# A nanobody against a helical face of a DsrE/DsrF-like protein

A tyrosine on one helix is the landmark of this site on the target, a DsrE/DsrF-like family protein from Candidatus Izimaplasma. It offers a binder both a broad ring to lie against and a hydroxyl for hydrogen bonding. All structures and binding outcomes here were computed, not measured.

Target sequence: MKKLLVVWKSENEIDISKFIVPFTYNSKAQNWFSGVEVLIWGGSQVVITETPKYQEYVKTFIHNEIPVYACKMCADDTGSTEMLESLGVNVMYTGVYLAEKLNSSDWEVLTI

Starting nanobody: EVQLVESGGGLVQAGGSLRLSCVASGISLEGNMLAWYRQPPGNERDWVATISPVASGYADSVKGRFTVSRDNAKNTLYLQMNSLEPEDTATYYCWDMTDGIWGQGTLVTVSS

In silico complex, binder last:
């Protein structure tokens, strides 16, 4: 059974609340995948830091053993690093991480 | 008017049970991700349980004792709390995660 990486880049409320969040949660909770991780990539970092509801979604993933990562370059450029880390997000350089997942036969990568 | 109204709180002795209800009006809970949180006196609000249409998850401190459920026909979210401990004393809140709406809370006091 494969693992799932959800690359969360969308800033759209419907994509986030009706698709990204429920699909990510259910994928873990129902064991649709053997592991689930989230990468916050691009503009989504900004809307997460501005929107308390999205911050609670991130905490929900972490509560349910879904690790959440964010791109350090983007987070530093937007001043988001400290806030994302306070939510429990692993802020790091993510290029190699994403490339490894995209090349892995063990992972499915879904970008929204 | 959109609102979530919790009920069923009260005073109970340790080892006892309570069932909390959260009734929605002005919106439908069907299809939504929902949660219970609690705020112990003088403390931060803690996650208790999450439910989607297909799955549920629990904080470690309540696993095996609490059960979250929903009744879409009654537009109601439930929390069955068994084997209550004094540490469960808190104000319990329901949260419609999808719509970003919180209830007003219901107080549960567990005496030793």
């Amino acid at each position: 059974m494969k693992k799932l990486l959800v690359v969360w880049k969308s800033e759209n409320e419907i994509d986030i609340s009706k698709f990204i969040v429920p699909f990510t949660y259910n994928s873990k909770a129902q064991n649709w995948f053997s592991g689930v991780e989230v990468l916050i990539w691009g503009g989504s970092q900004v809307v997460i830091t501005e929107t308390p509801k999205y911050q609670e979604y991130v905490k929900t993933f972490i509560h349910n053993e879904i690790p959440v990562y964010a791109c350090k370059m983007c987070a530093d450029d937007t001043g988001s690093t400290e806030m994302l880390e306070s939510l429990g997000v692993n802020v790091m350089y993510t290029g190699v991480y994403l490339a490894e997942k995209l090349n892995s036969s063990d992972w499915e990568v879904l970008t929204i | 008017e959109v609102q979530l109204v919790e009920s069923g709180g009260g005073l109970v002795q340790a080892g006892g049970s309570l069932r909390l209800s959260c009734v929605a009006s002005g919106i439908s809970l069907e299809g939504n991700m929902l949660a219970w949180y609690r705020q112990p006196p003088g403390n931060e609000r803690d996650w208790v349980a999450t439910i989607s249409p297909v799955a549920s998850g629990y904080a470690d401190s309540v696993k095996g004792r609490f059960t979250v459920s929903r009744d879409n026909a009654k537009n109601t979210l439930y929390l069955q709390m068994n084997s209550l401990e004094p540490e469960d004393t808190a104000t319990y809140y329901c949260w419609d995660m999808t719509d970003g709406i919180w209830g007003q809370g219901t107080l549960v006091t567990v005496s030793s």

Numbering runs sequentially along each chain, not by an antibody scheme. In the starting model the tyrosine, target Y25, was surrounded by the binder's M33 from CDR1 and T50, S52 and G57 from CDR2. The tip of CDR2 reached target N26, A29 and Q30, while framework W47 lay against target H63 and N64. CDR3 met target K18, E56, Y57 and T60.

## CDR1 and the CDR2 loop

The first mutant carried N32G in CDR1, and after this edit the binder was predicted to bind more loosely. Binder N32 had only grazed target K18, yet the glycine version could not be placed reliably. So faint a contact hardly explains the loss, though glycine may have made the loop more flexible. The starting design was kept.

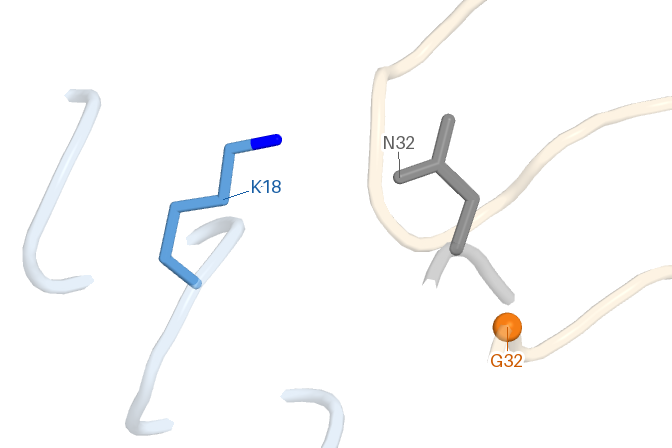
N32G near target K18, with the old side chain in gray, the new residue in orange and the target in blue. Here and below, any dashes link polar atoms that lie close in one sampled model; the description keeps to bonds found in a majority of the models.

Next came V54L and G57R in CDR2 with G100D in CDR3, and this variant bound the target better in the model. Binder L54 kept the valine's packing on target N26 and Q30 and reached W32 as well, though its backbone hydrogen bond to Q30 went. Binder R57 preserved the glycine's backbone bond to target Y25, lay along Y25, A29 and N64, hydrogen-bonded to N64 and formed a salt bridge with E65. Binder D100 rested against target K53, an opposite charge that the glycine had scarcely reached.

Elsewhere, binder A55 gained a backbone bond to target Y25, and binder M33 lost touch with target V21. This mutant alone could not apportion the credit. All three edits were carried forward as the best design so far.

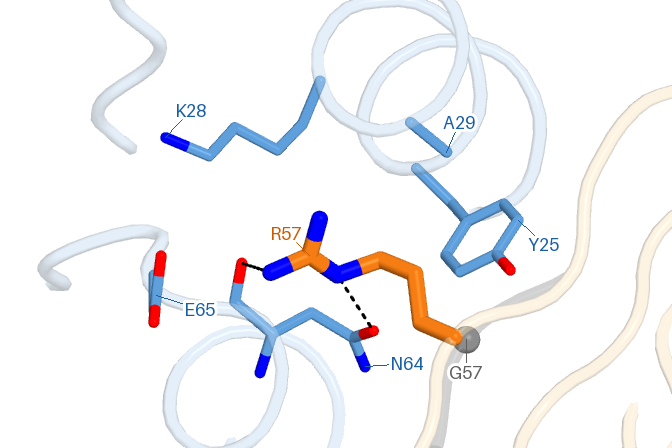
G57R among target Y25, K28, A29, N64 and E65.

The call for R57D was that predicted binding went sharply down. The arginine's contacts around target Y25, N64 and E65 gave way to a complex with no dependable arrangement. Aspartate would bring a negative charge toward E65 and would be costly to shield from water beside the tyrosine, either of which could account for the result. Arginine stayed.

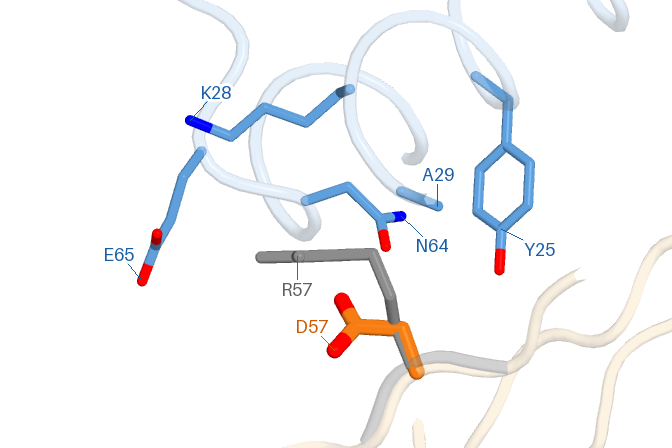
R57D laid onto the earlier design's pose, with target Y25, K28, A29, N64 and E65.

For modelled binding, the reversion L54V was strongly detrimental. Valine recovered the backbone bond to target Q30, and binder M33 again touched target V21, but the contact with target W32 disappeared. This isolated leucine as a real contributor in the model, probably because its extra length carried a nonpolar surface to the tryptophan ring. Leucine was retained.

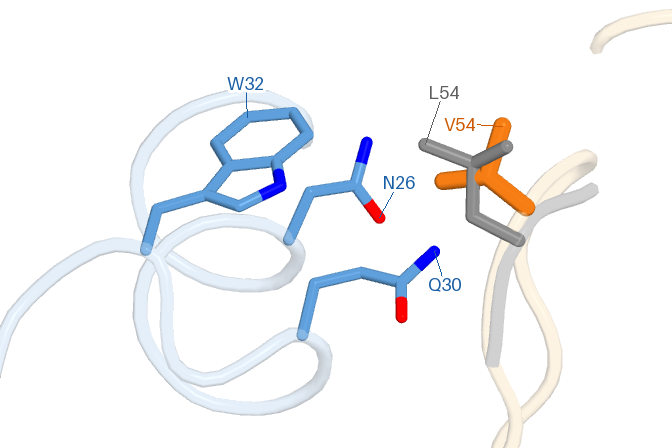
L54V beside target N26, Q30 and W32.

After E30D in CDR1, the binder was expected to bind about as before. Neither acid made a lasting contact with the target, so shortening the side chain while keeping its charge had little to disturb. The edit was not adopted.

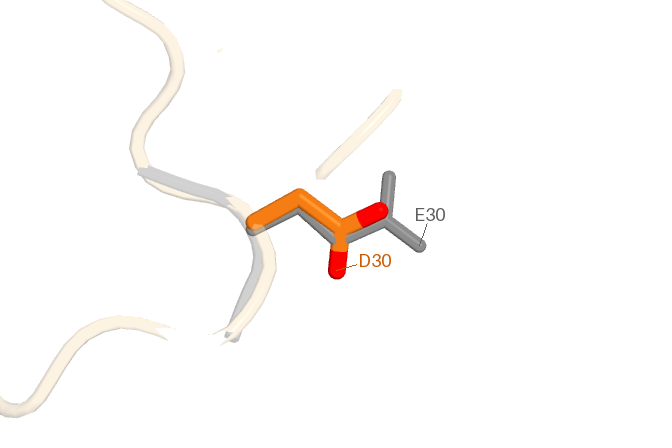
E30D, with no target residue close enough to be drawn.

## CDR3 and the flanks of CDR2

The M97F variant bound the target far worse in the prediction. In CDR3, M97 had lain against target Y57 and T60 while its backbone hydrogen-bonded to Y57. With phenylalanine, no convincing complex emerged. Methionine can bend to follow a helix surface, and a rigid ring, although also hydrophobic, probably could not fit the same space. Methionine stayed.

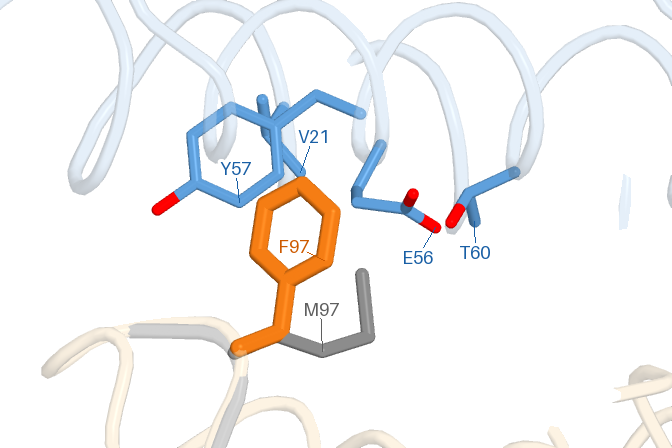
M97F laid onto the earlier design's pose, with target V21, E56, Y57 and T60.

For I51L in CDR2, the computed call was that binding went up. Both isomers only brushed target Y25, so direct contact did not explain the gain. The differences lay nearby, where binder T50 gained a hydrogen bond to target N64 and binder M33 regained target V21. Moving the side-chain branch may have let the neighbouring residues settle differently. With L51, this became the best design so far.

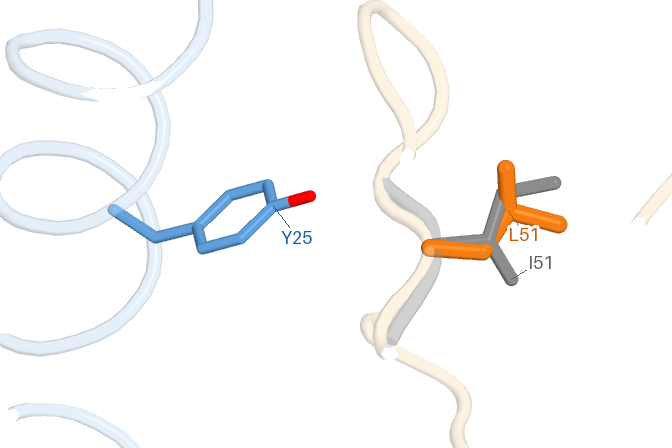
I51L near target Y25.

Tried again on this new background, L54V was detrimental to predicted binding. Valine still touched target N26 and Q30 but fell short of W32. Binder T50 also lost its bond to target N64, and binder R57 its packing on target K28. The penalty was smaller than before, but both backgrounds favored leucine, which was kept.

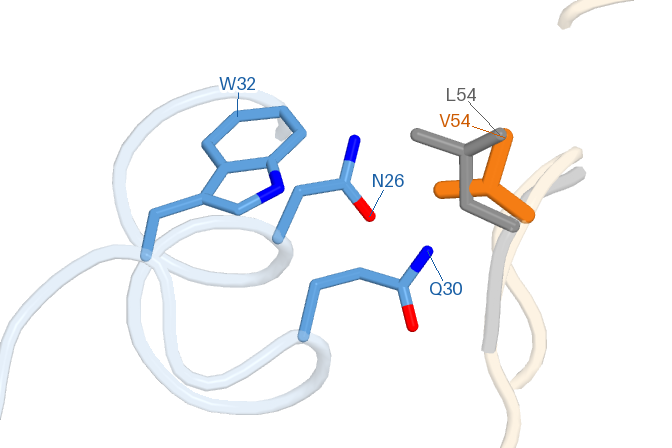
L54V with target N26, Q30 and W32.

After A55V in CDR2 together with W95R and D100H in CDR3, the binder was predicted to bind far more loosely. Binder A55 had sat against target A29 and Q30 with a backbone bond to Y25. Binder W95 had covered target E56 and Y57, and binder D100 had met target K53. The mutant had no trustworthy placement. Crowding at the CDR2 tip, loss of a broad aromatic surface and removal of an acid beside a lysine were all plausible causes, but they could not be separated. None of the edits was kept.

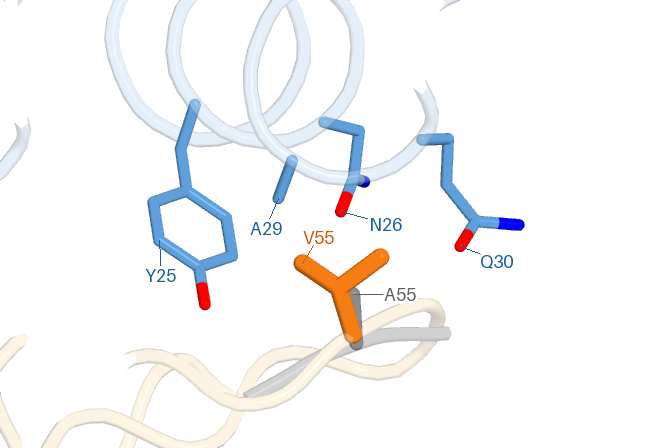
A55V laid onto the earlier design's pose, with target Y25, N26, A29 and Q30.

## Around target Y25

The R57T variant was computed to bind the target better. It gave up the arginine's salt bridge to target E65 and its packing on K28, A29 and N64. Threonine kept the backbone bond and packing with target Y25, and its hydroxyl hydrogen-bonded to both Y25 and N64. Nearby, binder L54 gained a backbone bond to target Q30, binder T50 lost its bond to target N64, and binder A55 let go of target Y25 and A29.

The salt bridge was evidently dispensable. A short, neutral side chain may make its hydrogen bonds with less loss of freedom than arginine, while avoiding the charge that aspartate brought. The T57 mutant became the best design so far.

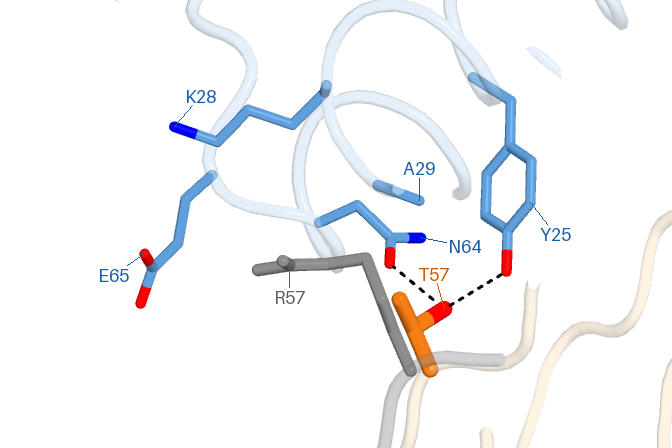
R57T among target Y25, K28, A29, N64 and E65.

The call for S52W, S56G and T57V together, all in CDR2, was that modelled binding fell steeply. Binder S52 had tucked against target Y25 and hydrogen-bonded to N26, whereas binder S56 had only skimmed Y25. The new contacts were too uncertain to read. Tryptophan added bulk, glycine added flexibility, and valine kept the shape of T57 but removed its hydroxyl. Any of these could have contributed, and all were dropped.

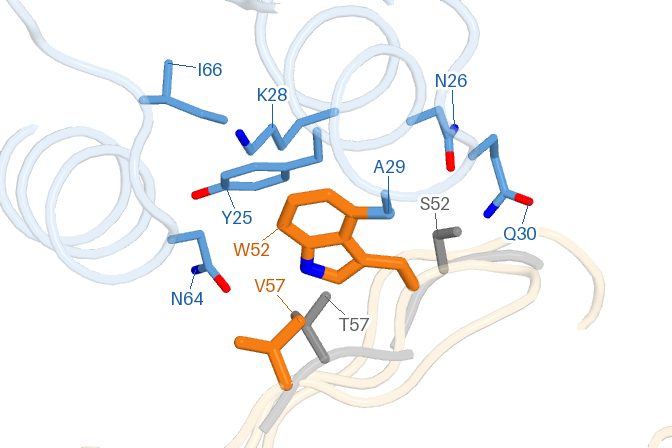
S52W and T57V with target residues including Y25, N26, Q30 and N64.

For predicted binding, the combination of T50L, S52V and M97K was severely detrimental. Binder T50 and S52 had both lain against target Y25, and binder M97 against target Y57 and T60. No reliable binding mode remained. The edits replaced small hydroxyl residues with larger nonpolar ones beside Y25 and put a charge where methionine had packed. The blame could not be assigned to any one of them, and the best design so far stood.

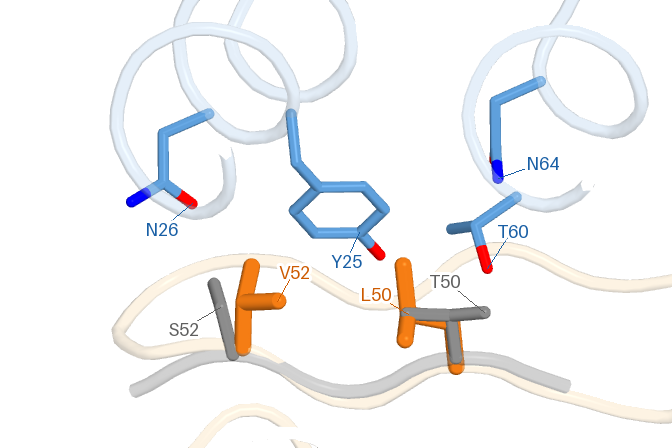
T50L and S52V laid onto the earlier design's pose, with target Y25, N26, T60 and N64.

After S52R alone, the binder was expected to bind much more loosely. In place of the serine's close fit to target Y25 and its bond to N26, there was no well-defined complex. Tryptophan, valine and arginine at this position had now all accompanied large predicted losses, though only arginine was tested in isolation. The simplest reading was that there is room here only for something small, ideally with a hydroxyl. Serine stayed.

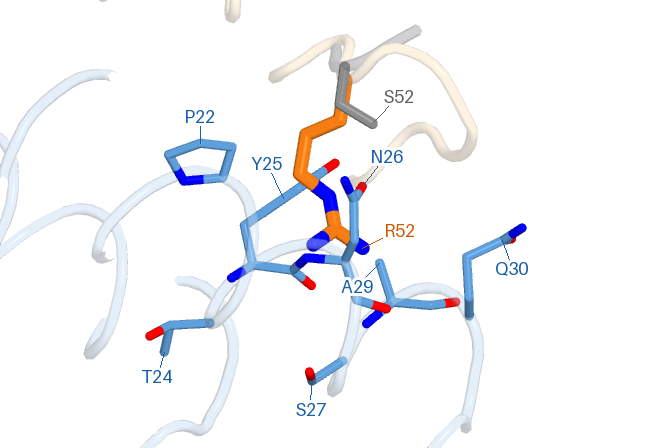
S52R laid onto the earlier design's pose, with target residues including P22, Y25, N26 and Q30.

## The CDR2 tip and target Q30

The variant with L51F, L54D and D100I bound the target far worse in the model, and its position on the target was unresolved. Binder L51 had hardly met target Y25, so a ring there might have disturbed the nanobody's own packing. Aspartate put a short, charged group where binder L54 had spanned target N26, Q30 and W32, and isoleucine removed the acid beside target K53. The earlier reversions made position 54 a reasonable suspect without proving it responsible. These edits were discarded.

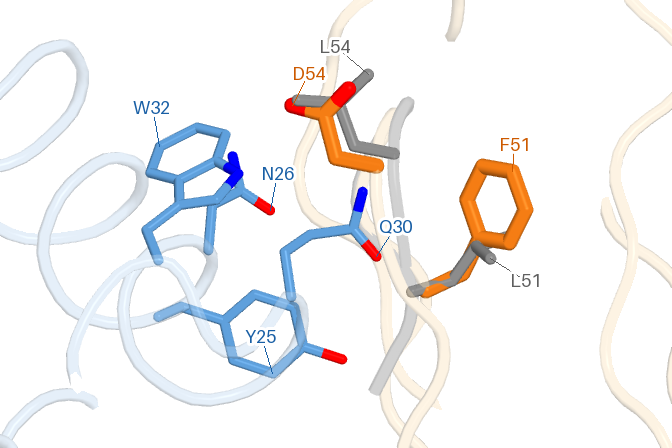
L54D and L51F laid onto the earlier design's pose, with target Y25, N26, Q30 and W32.

The call for A55H was that predicted binding went down. Alanine had by now touched only target Q30. Histidine lay against target A29 and Q30, and hydrogen-bonded to Q30 and the backbone of A29. The richer contacts did not explain the loss, although taking a polar ring out of water may have cost more than the new bonds returned. Alanine was retained.

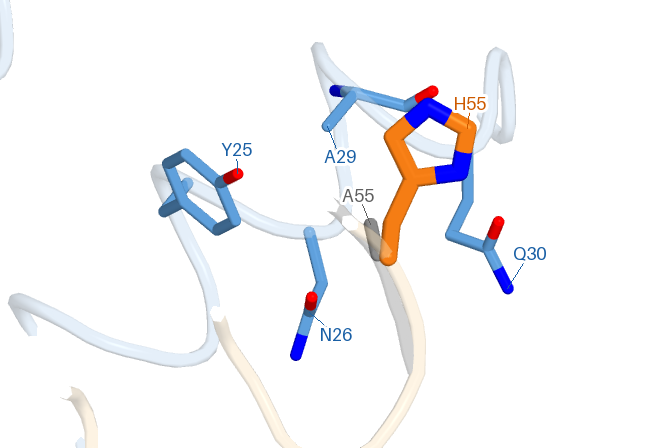
A55H beside target Y25, N26, A29 and Q30.

For computed binding, S56E was essentially neutral. Glutamate, like serine, made only glancing contact with target Y25, which suggested that its added length and charge could remain in solvent. It was not carried forward.

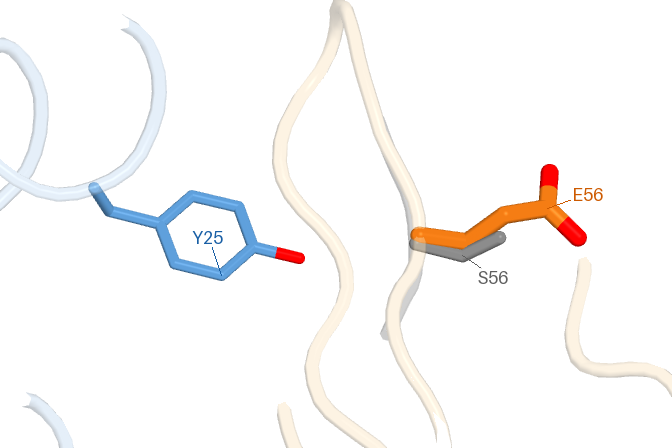
S56E near target Y25.

## The whole interface

The best design overall was the one reached with R57T. It differed from the start by I51L, V54L, G57T and G100D, was predicted to bind far better, and had a confidently modelled interface.

Final nanobody: EVQLVESGGGLVQAGGSLRLSCVASGISLEGNMLAWYRQPPGNERDWVATLSPLASTYADSVKGRFTVSRDNAKNTLYLQMNSLEPEDTATYYCWDMTDDIWGQGTLVTVSS

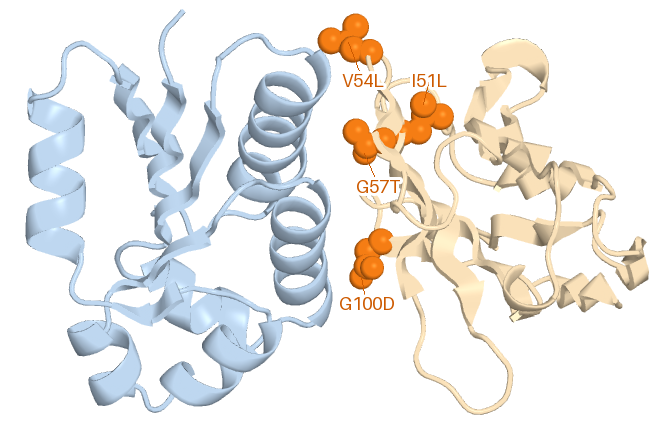
The final complex, with the target in pale blue, the binder in pale orange and the side chains that differ from the start as orange spheres.

The predictions favor a binder that surrounds target Y25 with small hydroxyl residues in CDR2. Serine at binder position 52 bonded to target N26, and threonine at 57 linked target Y25 and N64. Binder T50 completed the group, though it was never edited alone. At 54 the predictions favor leucine, long enough to reach target W32, and at 51 they prefer leucine to isoleucine, apparently for indirect reasons.

In CDR3 they favor flexible, nonpolar methionine at 97 against target Y57 and T60. Binder W95 on target E56 and Y57, and binder D100 beside target K53, also belonged to the interface, but their separate worth was not established. Binder positions 30 and 56 tolerated the acidic replacements tried. The changes to avoid, on these predictions, are bulk at 52, aspartate at 57, a shorter side chain at 54, a rigid ring at 97, histidine at 55 and glycine at 32.